# A nanobody interface with a YncE family protein

The target was a YncE family protein from Pseudonocardiaceae.

Target sequence: MVDVRKNSLTVYDVPRRQRLAEMPAGDGTTHVIAGSRGRLLVADTEGDAITIFGLDPEPRMLDRLSLPGSPYGISYDDARDRLWVTLTATNEVVAIDFSGAAPRVAIRLPTIRQPNTVAVNSATGRIFVASPNEGALQLIDP

Starting nanobody, numbered sequentially along the chain: EVQLVESGGGLVQAGGSLRLSCVASGIDVSKALLAWYRQPPGNERDWVATINKELILYADSVKGRFTVSRDNAKNTLYLQMNSLEPEDTATYYCWDFGNKIWGQGTLVTVSS

A model of the two together, with the target as the first chain:
Amino acid sequence: MVDVRKNSLTVYDVPRRQRLAEMPAGDGTTHVIAGSRGRLLVADTEGDAITIFGLDPEPRMLDRLSLPGSPYGISYDDARDRLWVTLTATNEVVAIDFSGAAPRVAIRLPTIRQPNTVAVNSATGRIFVASPNEGALQLIDP
Amino acid sequence: EVQLVESGGGLVQAGGSLRLSCVASGIDVSKALLAWYRQPPGNERDWVATINKELILYADSVKGRFTVSRDNAKNTLYLQMNSLEPEDTATYYCWDFGNKIWGQGTLVTVSS
Repeated sequence: MVDVRKNSLTVYDVPRRQRLAEMPAGDGTTHVIAGSRGRLLVADTEGDAITIFGLDPEPRMLDRLSLPGSPYGISYDDARDRLWVTLTATNEVVAIDFSGAAPRVAIRLPTIRQPNTVAVNSATGRIFVASPNEGALQLIDP
Repeated sequence: EVQLVESGGGLVQAGGSLRLSCVASGIDVSKALLAWYRQPPGNERDWVATINKELILYADSVKGRFTVSRDNAKNTLYLQMNSLEPEDTATYYCWDFGNKIWGQGTLVTVSS
């Protein structure tokens, strides 16, 4: 089953193997990812936040961005200096812009139910959102 | 009380291998966000690697030579160091991001 909208394509009843094959490698349900400029980005699902750590020379918390909605899946777009985050409690996917002095939510989109996983193709900016419980895969050109 | 205890350091010749251990208590290694850091003599601490349940990241200087792993049954984090170079000489520390706790460190000396 396919649902086509202005900026997205949603496919239902997609087997797990096919969903994983369609998504860019190295992304998915990761709660921790490397950002730009030596930063470590952590989705705190229960704390409703993204925590940003500096790694060198010593570990320290650089910032903590409040992000209600149980942030879970994350993927980093190096080309746009942008973190994509799924919000499982609100069925949204957001982009946090890291190109400025402080991180900020730049994009907020409705997405499929129970969005556990997001991946981004840094070459095109296209994102892929997956829900194992729904067997759904959504492609979004943000 | 959260504690991290490193061990396994020692003297090794260049090109050799060594495995470090970080035994944790008061936290669950299988779920924690942990890191290895090192401090060369007379220098600042350097980040080596970070691990959690889903991801392992390495500093460029150790990529391909060092491997982080864990044994959940022993609540222990490991650092397998291969192809060691004199520049790897340092005191190695494990770090827990959640509780902001360092271990006491274990010294690795790589002779030429």

None of these binders was made or tested, so all structures and binding effects are computed predictions.

## CDR1 and CDR2 around target V32

With L to M at position 33 and L to P at position 55 of the binder, predicted binding appeared greatly diminished relative to the starting design, the first template. Binder L33 in CDR1 had rested against target V32 and L40, and binder L55 in CDR2 against target V32. The variant could not be placed reliably, and either methionine's flexibility or proline's backbone restriction might have been responsible.

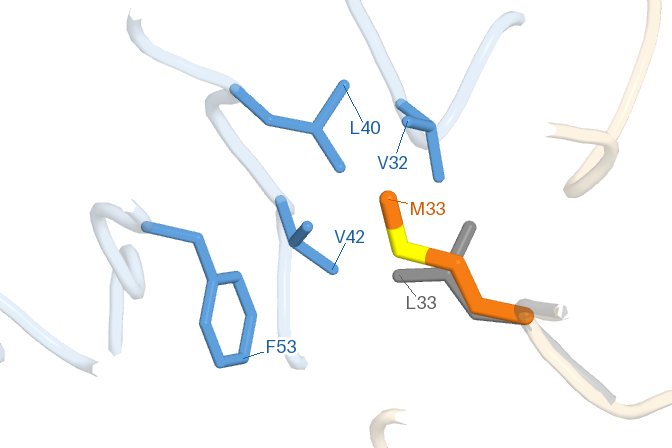
L to M at position 33 is overlaid on the earlier pose, with the old side chain gray, the new one orange, and target V32, L40, V42 and F53 blue. Each close-up shows one of several predicted models, with close polar atoms joined by dashes; the description keeps to bonds found in a majority of the models.

After L to G at position 33 alone, the modelled interface was much less stable. Glycine removed the side chain that had met target V32 and L40, and no dependable binding arrangement remained. Lost hydrophobic contact, a looser backbone or both could explain this.

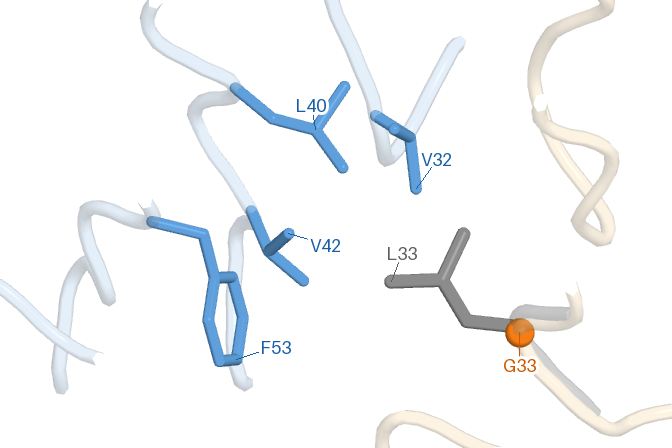
L to G at position 33 is overlaid on the earlier pose beside target V32, L40, V42 and F53.

For L to Y at position 33 with L to N at position 55, predicted affinity declined steeply. Both leucines had touched target V32, and their replacements could not be located with confidence. A bulky ring and a polar amide might each have fitted that nonpolar surface poorly.

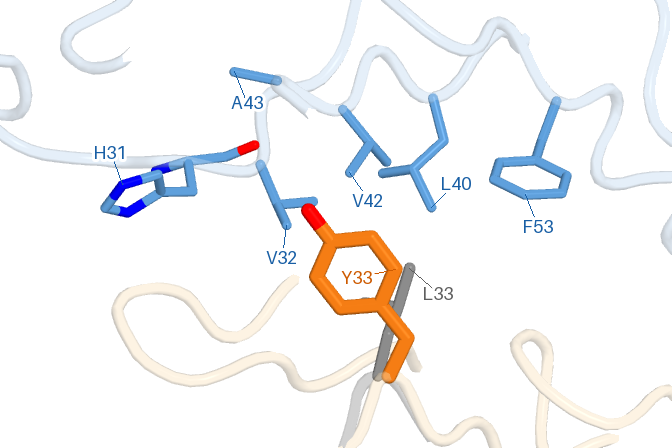
L to Y at position 33 is superimposed on the earlier pose near target V32, L40, V42 and F53.

Combining N to K at position 52, L to Y at position 55 and L to I at position 57 severely impaired predicted binding. In the template's CDR2, N52 and L55 had lain against target V32, and L57 against target A34. Added charge, bulk and branching arrived together, and the uncertain complex could not show which mattered. The starting design remained the template.

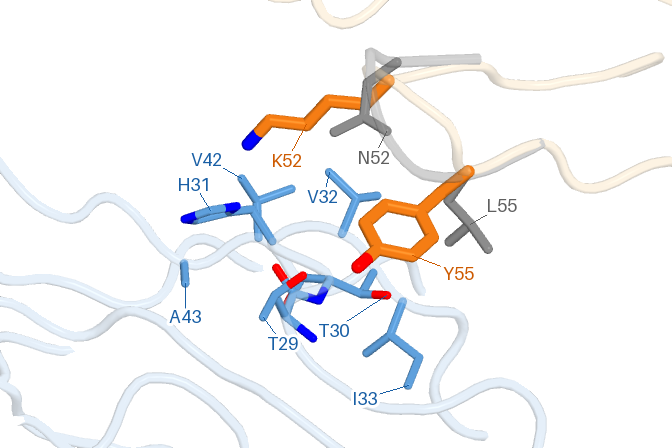
N to K at position 52 and L to Y at position 55 are overlaid on the earlier pose near target T30, H31 and V32.

In the presence of D to T at position 28, L to S at position 55 and G to K at position 98, predicted binding appeared enhanced, and this variant became the template. Positions 28 in CDR1 and 98 in CDR3 made no lasting target contact before or after, while binder S55 met target T30 instead of V32.

The nanobody also shifted: its L33 left target V32 and L40, while its E44, T50 and L57 reached target P57, L40 and I33, respectively. Serine may have suited the polar target loop, but no single substitution could be credited.

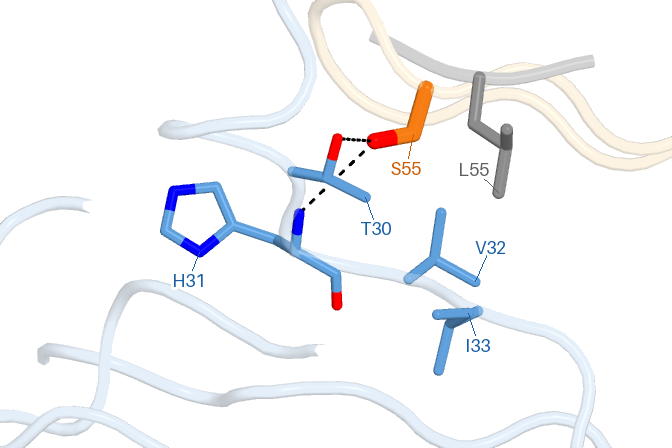
L to S at position 55 is shown with target T30, H31, V32 and I33.

## CDR3 and the hydrophobic patch

The interface after L to I at position 57 and F to P at position 97 was predicted to be far less stable. Binder L57 had contacted target I33 and A34, while F97 in CDR3 had covered a hydrophobic patch of target L40, F53, L55 and P59. No trustworthy placement emerged. Losing the aromatic ring was a plausible cause, although isoleucine could also have contributed.

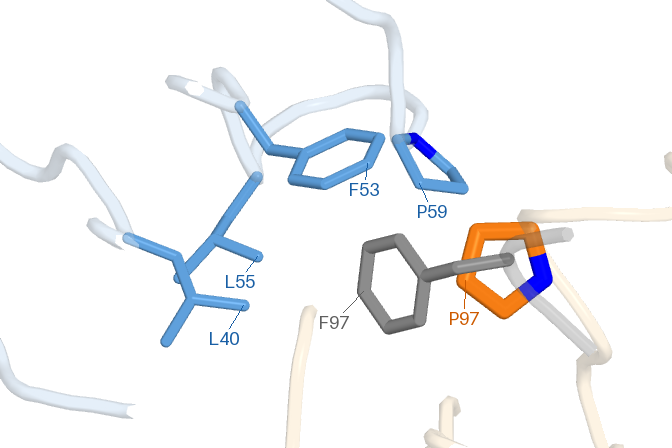
F to P at position 97 is overlaid on the earlier pose against target L40, F53, L55 and P59.

Predicted affinity fell far below the template's with L to V at position 33, E to T at position 54 and F to N at position 97. Binder L33 had by then settled against target V42, E54 had only grazed target T29, and F97 had occupied the hydrophobic patch. The new contacts were unresolved, but both valine and asparagine offered less nonpolar surface to bury.

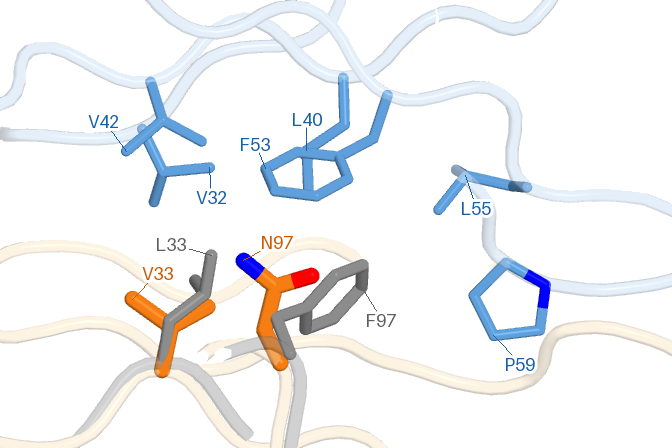
F to N at position 97 and L to V at position 33 are superimposed on the earlier pose near target L40, V42, F53 and P59.

## The CDR2 face

Pairing N to Y at position 52 with L to F at position 57 strongly impaired predicted binding. Where binder N52 had only brushed target H31 and V32, tyrosine pressed against both and reached V42. Binder F57 kept target A34 but lost I33, and the nanobody moved. The fuller contact at position 52 did not explain the decline; perhaps the two rings were hard to accommodate together.

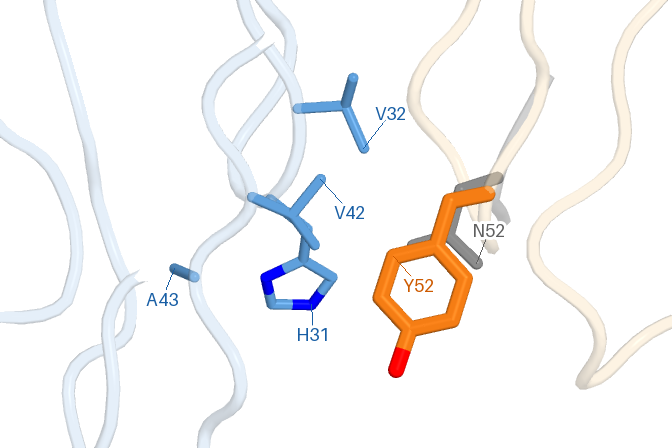
N to Y at position 52 is shown with target H31, V32, V42 and A43.

With T to V at position 50 alone, predicted binding appeared stronger, and the substitution was carried into the template. Threonine had touched target L40, whereas valine touched both L40 and target L55. The two side chains have nearly the same shape, so exchanging a hydroxyl for a methyl probably gave these leucines a better partner. As the binder repositioned, its L33 gained target F53, its S55 hydrogen-bonded to the backbone of target T30, and its L57 lost target I33.

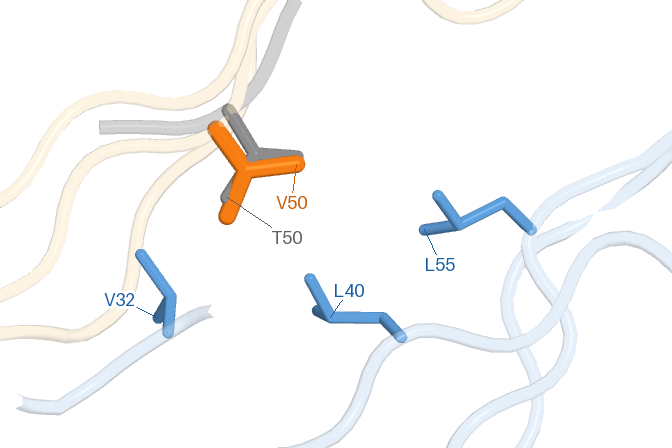
T to V at position 50 is shown with target V32, L40 and L55.

After S to I at position 55, the computed interface was much less stable. Serine had hydrogen-bonded to target T29 and T30, including the T30 backbone, whereas isoleucine merely leaned on T30. Binder N52 and K53 also lost target H31, and binder L33 lost target F53. This single substitution suggested that a small hydrogen-bonding side chain helped seat CDR2 against the target loop.

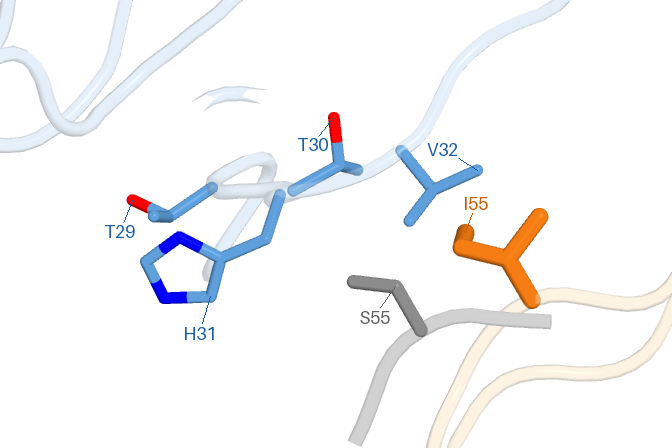
S to I at position 55 is shown with target T29, T30, H31 and V32.

For N to Y at position 52, E to G at position 54 and K to D at position 100, predicted affinity dropped sharply. Binder N52 had contacted target H31 and V32, E54 had skimmed target T30, H31 and Y72, and K100 in CDR3 had lacked a steady partner. With no reliable model of the new complex, these contacts left the loss unexplained.

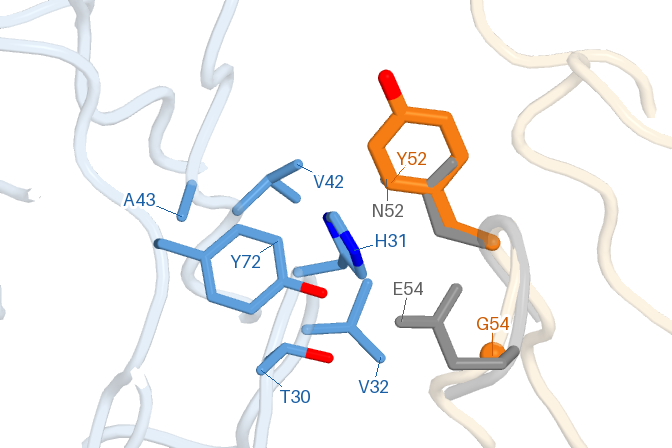
N to Y at position 52 and E to G at position 54 are overlaid on the earlier pose near target T30, H31, V32 and Y72.

Substituting V to P at position 50 badly weakened predicted binding. Valine had fitted against target L40 and L55, but the proline variant found no convincing position on the target. Proline is also nonpolar, so its constrained backbone and missing amide hydrogen were likelier problems than polarity.

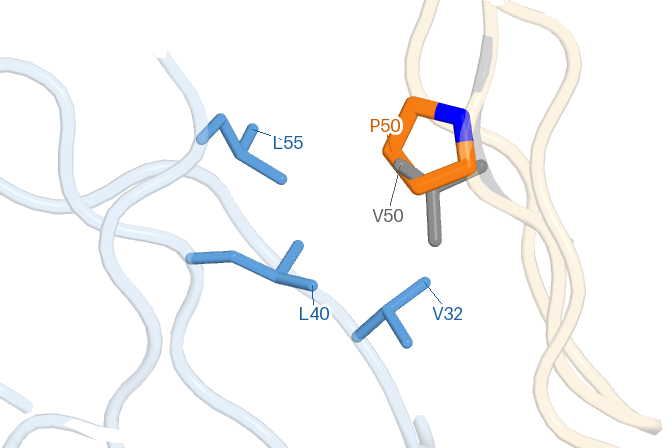
V to P at position 50 is superimposed on the earlier pose beside target V32, L40 and L55.

## CDR2 and CDR3 side by side

In the presence of V to I at position 50 and F to L at position 97, predicted binding appeared greatly reduced. Binder V50 and F97 had shared target L40 and L55, with F97 also reaching target F53 and P59. The new geometry was uncertain, but since both replacements were hydrophobic, size and shape probably mattered at one or both sites.

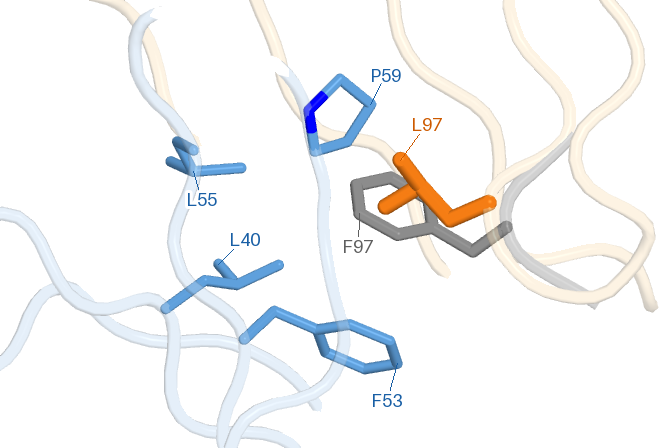
F to L at position 97 is overlaid on the earlier pose against target L40, F53, L55 and P59.

The interface after V to F at position 50, K to H at position 53 and S to R at position 55 was modelled as far less stable. Binder V50 had met target L40 and L55, K53 had touched target H31 and formed a salt bridge with target E46, and S55 had hydrogen-bonded to target T29 and T30. No new contacts could be trusted. Crowding at positions 50 and 55, or lost charge at 53, could each have contributed.

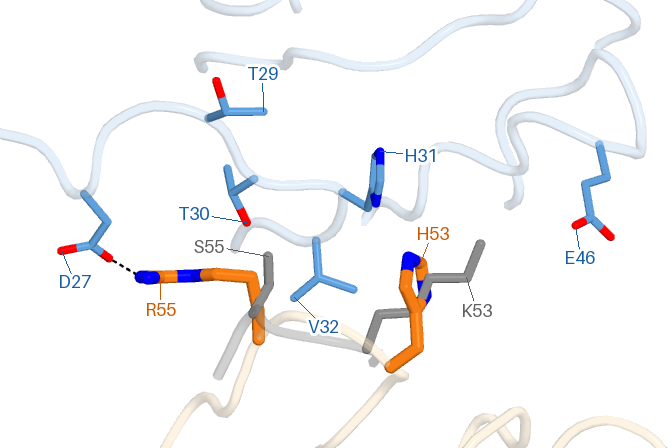
S to R at position 55 and K to H at position 53 are shown near target T29, T30, H31 and E46.

For F to Y at position 97 alone, predicted affinity declined steeply, and the template was kept. Phenylalanine had lain across target L40, F53, L55 and P59, while the tyrosine variant had no well-defined binding mode. The added hydroxyl may have been difficult to accommodate with the rest of this template unchanged.

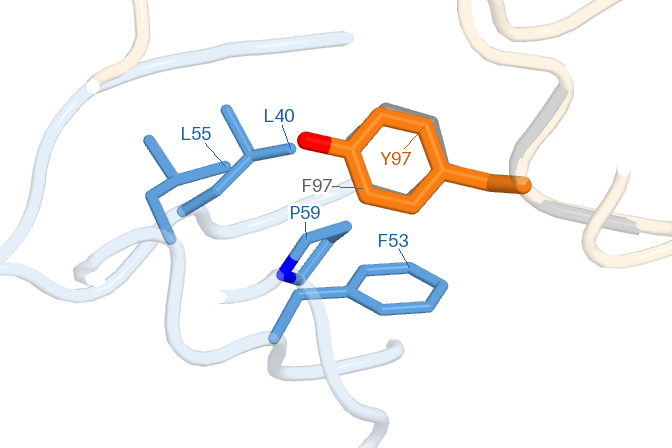
F to Y at position 97 is superimposed on the earlier pose beside target L40, F53, L55 and P59.

N to Y at position 52 together with F to Y at position 97 was worth a look, because it improved predicted binding, and both substitutions were kept. Binder Y52 contacted target V32 and V42, where asparagine had met H31 and V32. Binder Y97 retained target L40, F53 and P59 but not L55, and binder S55 traded its hydrogen bonding with target T30 for the backbone of H31.

Only Y52 separated this variant from the preceding one, so it may have seated the binder in a way that accommodated Y97. Yet Y52 had also appeared in much poorer variants and was never tried alone, so its benefit could have depended on its partners.

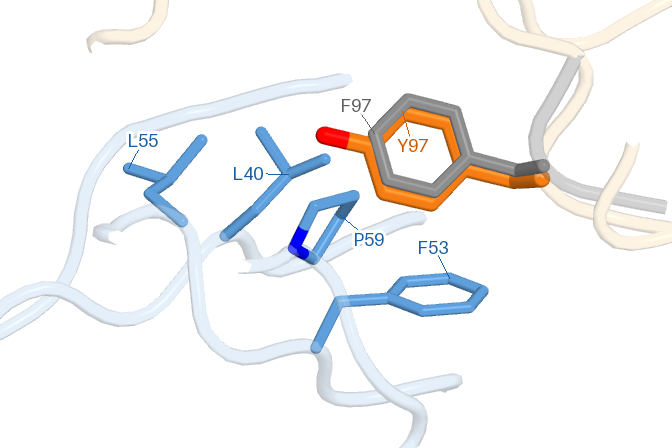
F to Y at position 97 is shown with target L40, F53, L55 and P59.

## The whole interface

That last variant was the best overall, with a confidently modelled interface and far better predicted binding than the starting design. It carried T28, V50, Y52, S55, Y97 and K98.

Final sequence: EVQLVESGGGLVQAGGSLRLSCVASGITVSKALLAWYRQPPGNERDWVAVIYKESILYADSVKGRFTVSRDNAKNTLYLQMNSLEPEDTATYYCWDYKNKIWGQGTLVTVSS

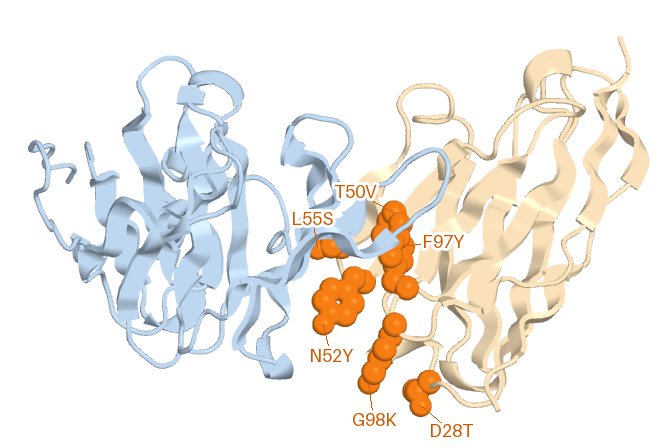
The final complex is shown with the target pale blue, the binder pale orange and the side chains that differ from the start as orange spheres.

The predictions favored a binder that covered the target's hydrophobic surface with closely fitting side chains: leucine at position 33 against target V42 and F53, valine at 50 against L40, and an aromatic ring at 97 against L40, F53 and P59. Tyrosine at 97 was favored only alongside tyrosine at 52, which met target V32 and V42. The polar target loop from T29 to H31 was best matched by a small hydrogen-bonding serine at 55.

Binder L57 stayed against target A34, while binder Y37 and W47 hydrogen-bonded to target L55 and D56, and binder W95 and W102 rested on target P59. Those aromatic residues were never varied, so their importance was only inferred from contacts.

The predictions disfavored glycine at 33, proline at 50 and isoleucine at 55. Replacing L57 or removing the ring at 97 also looked best avoided, although that evidence came only from combined substitutions.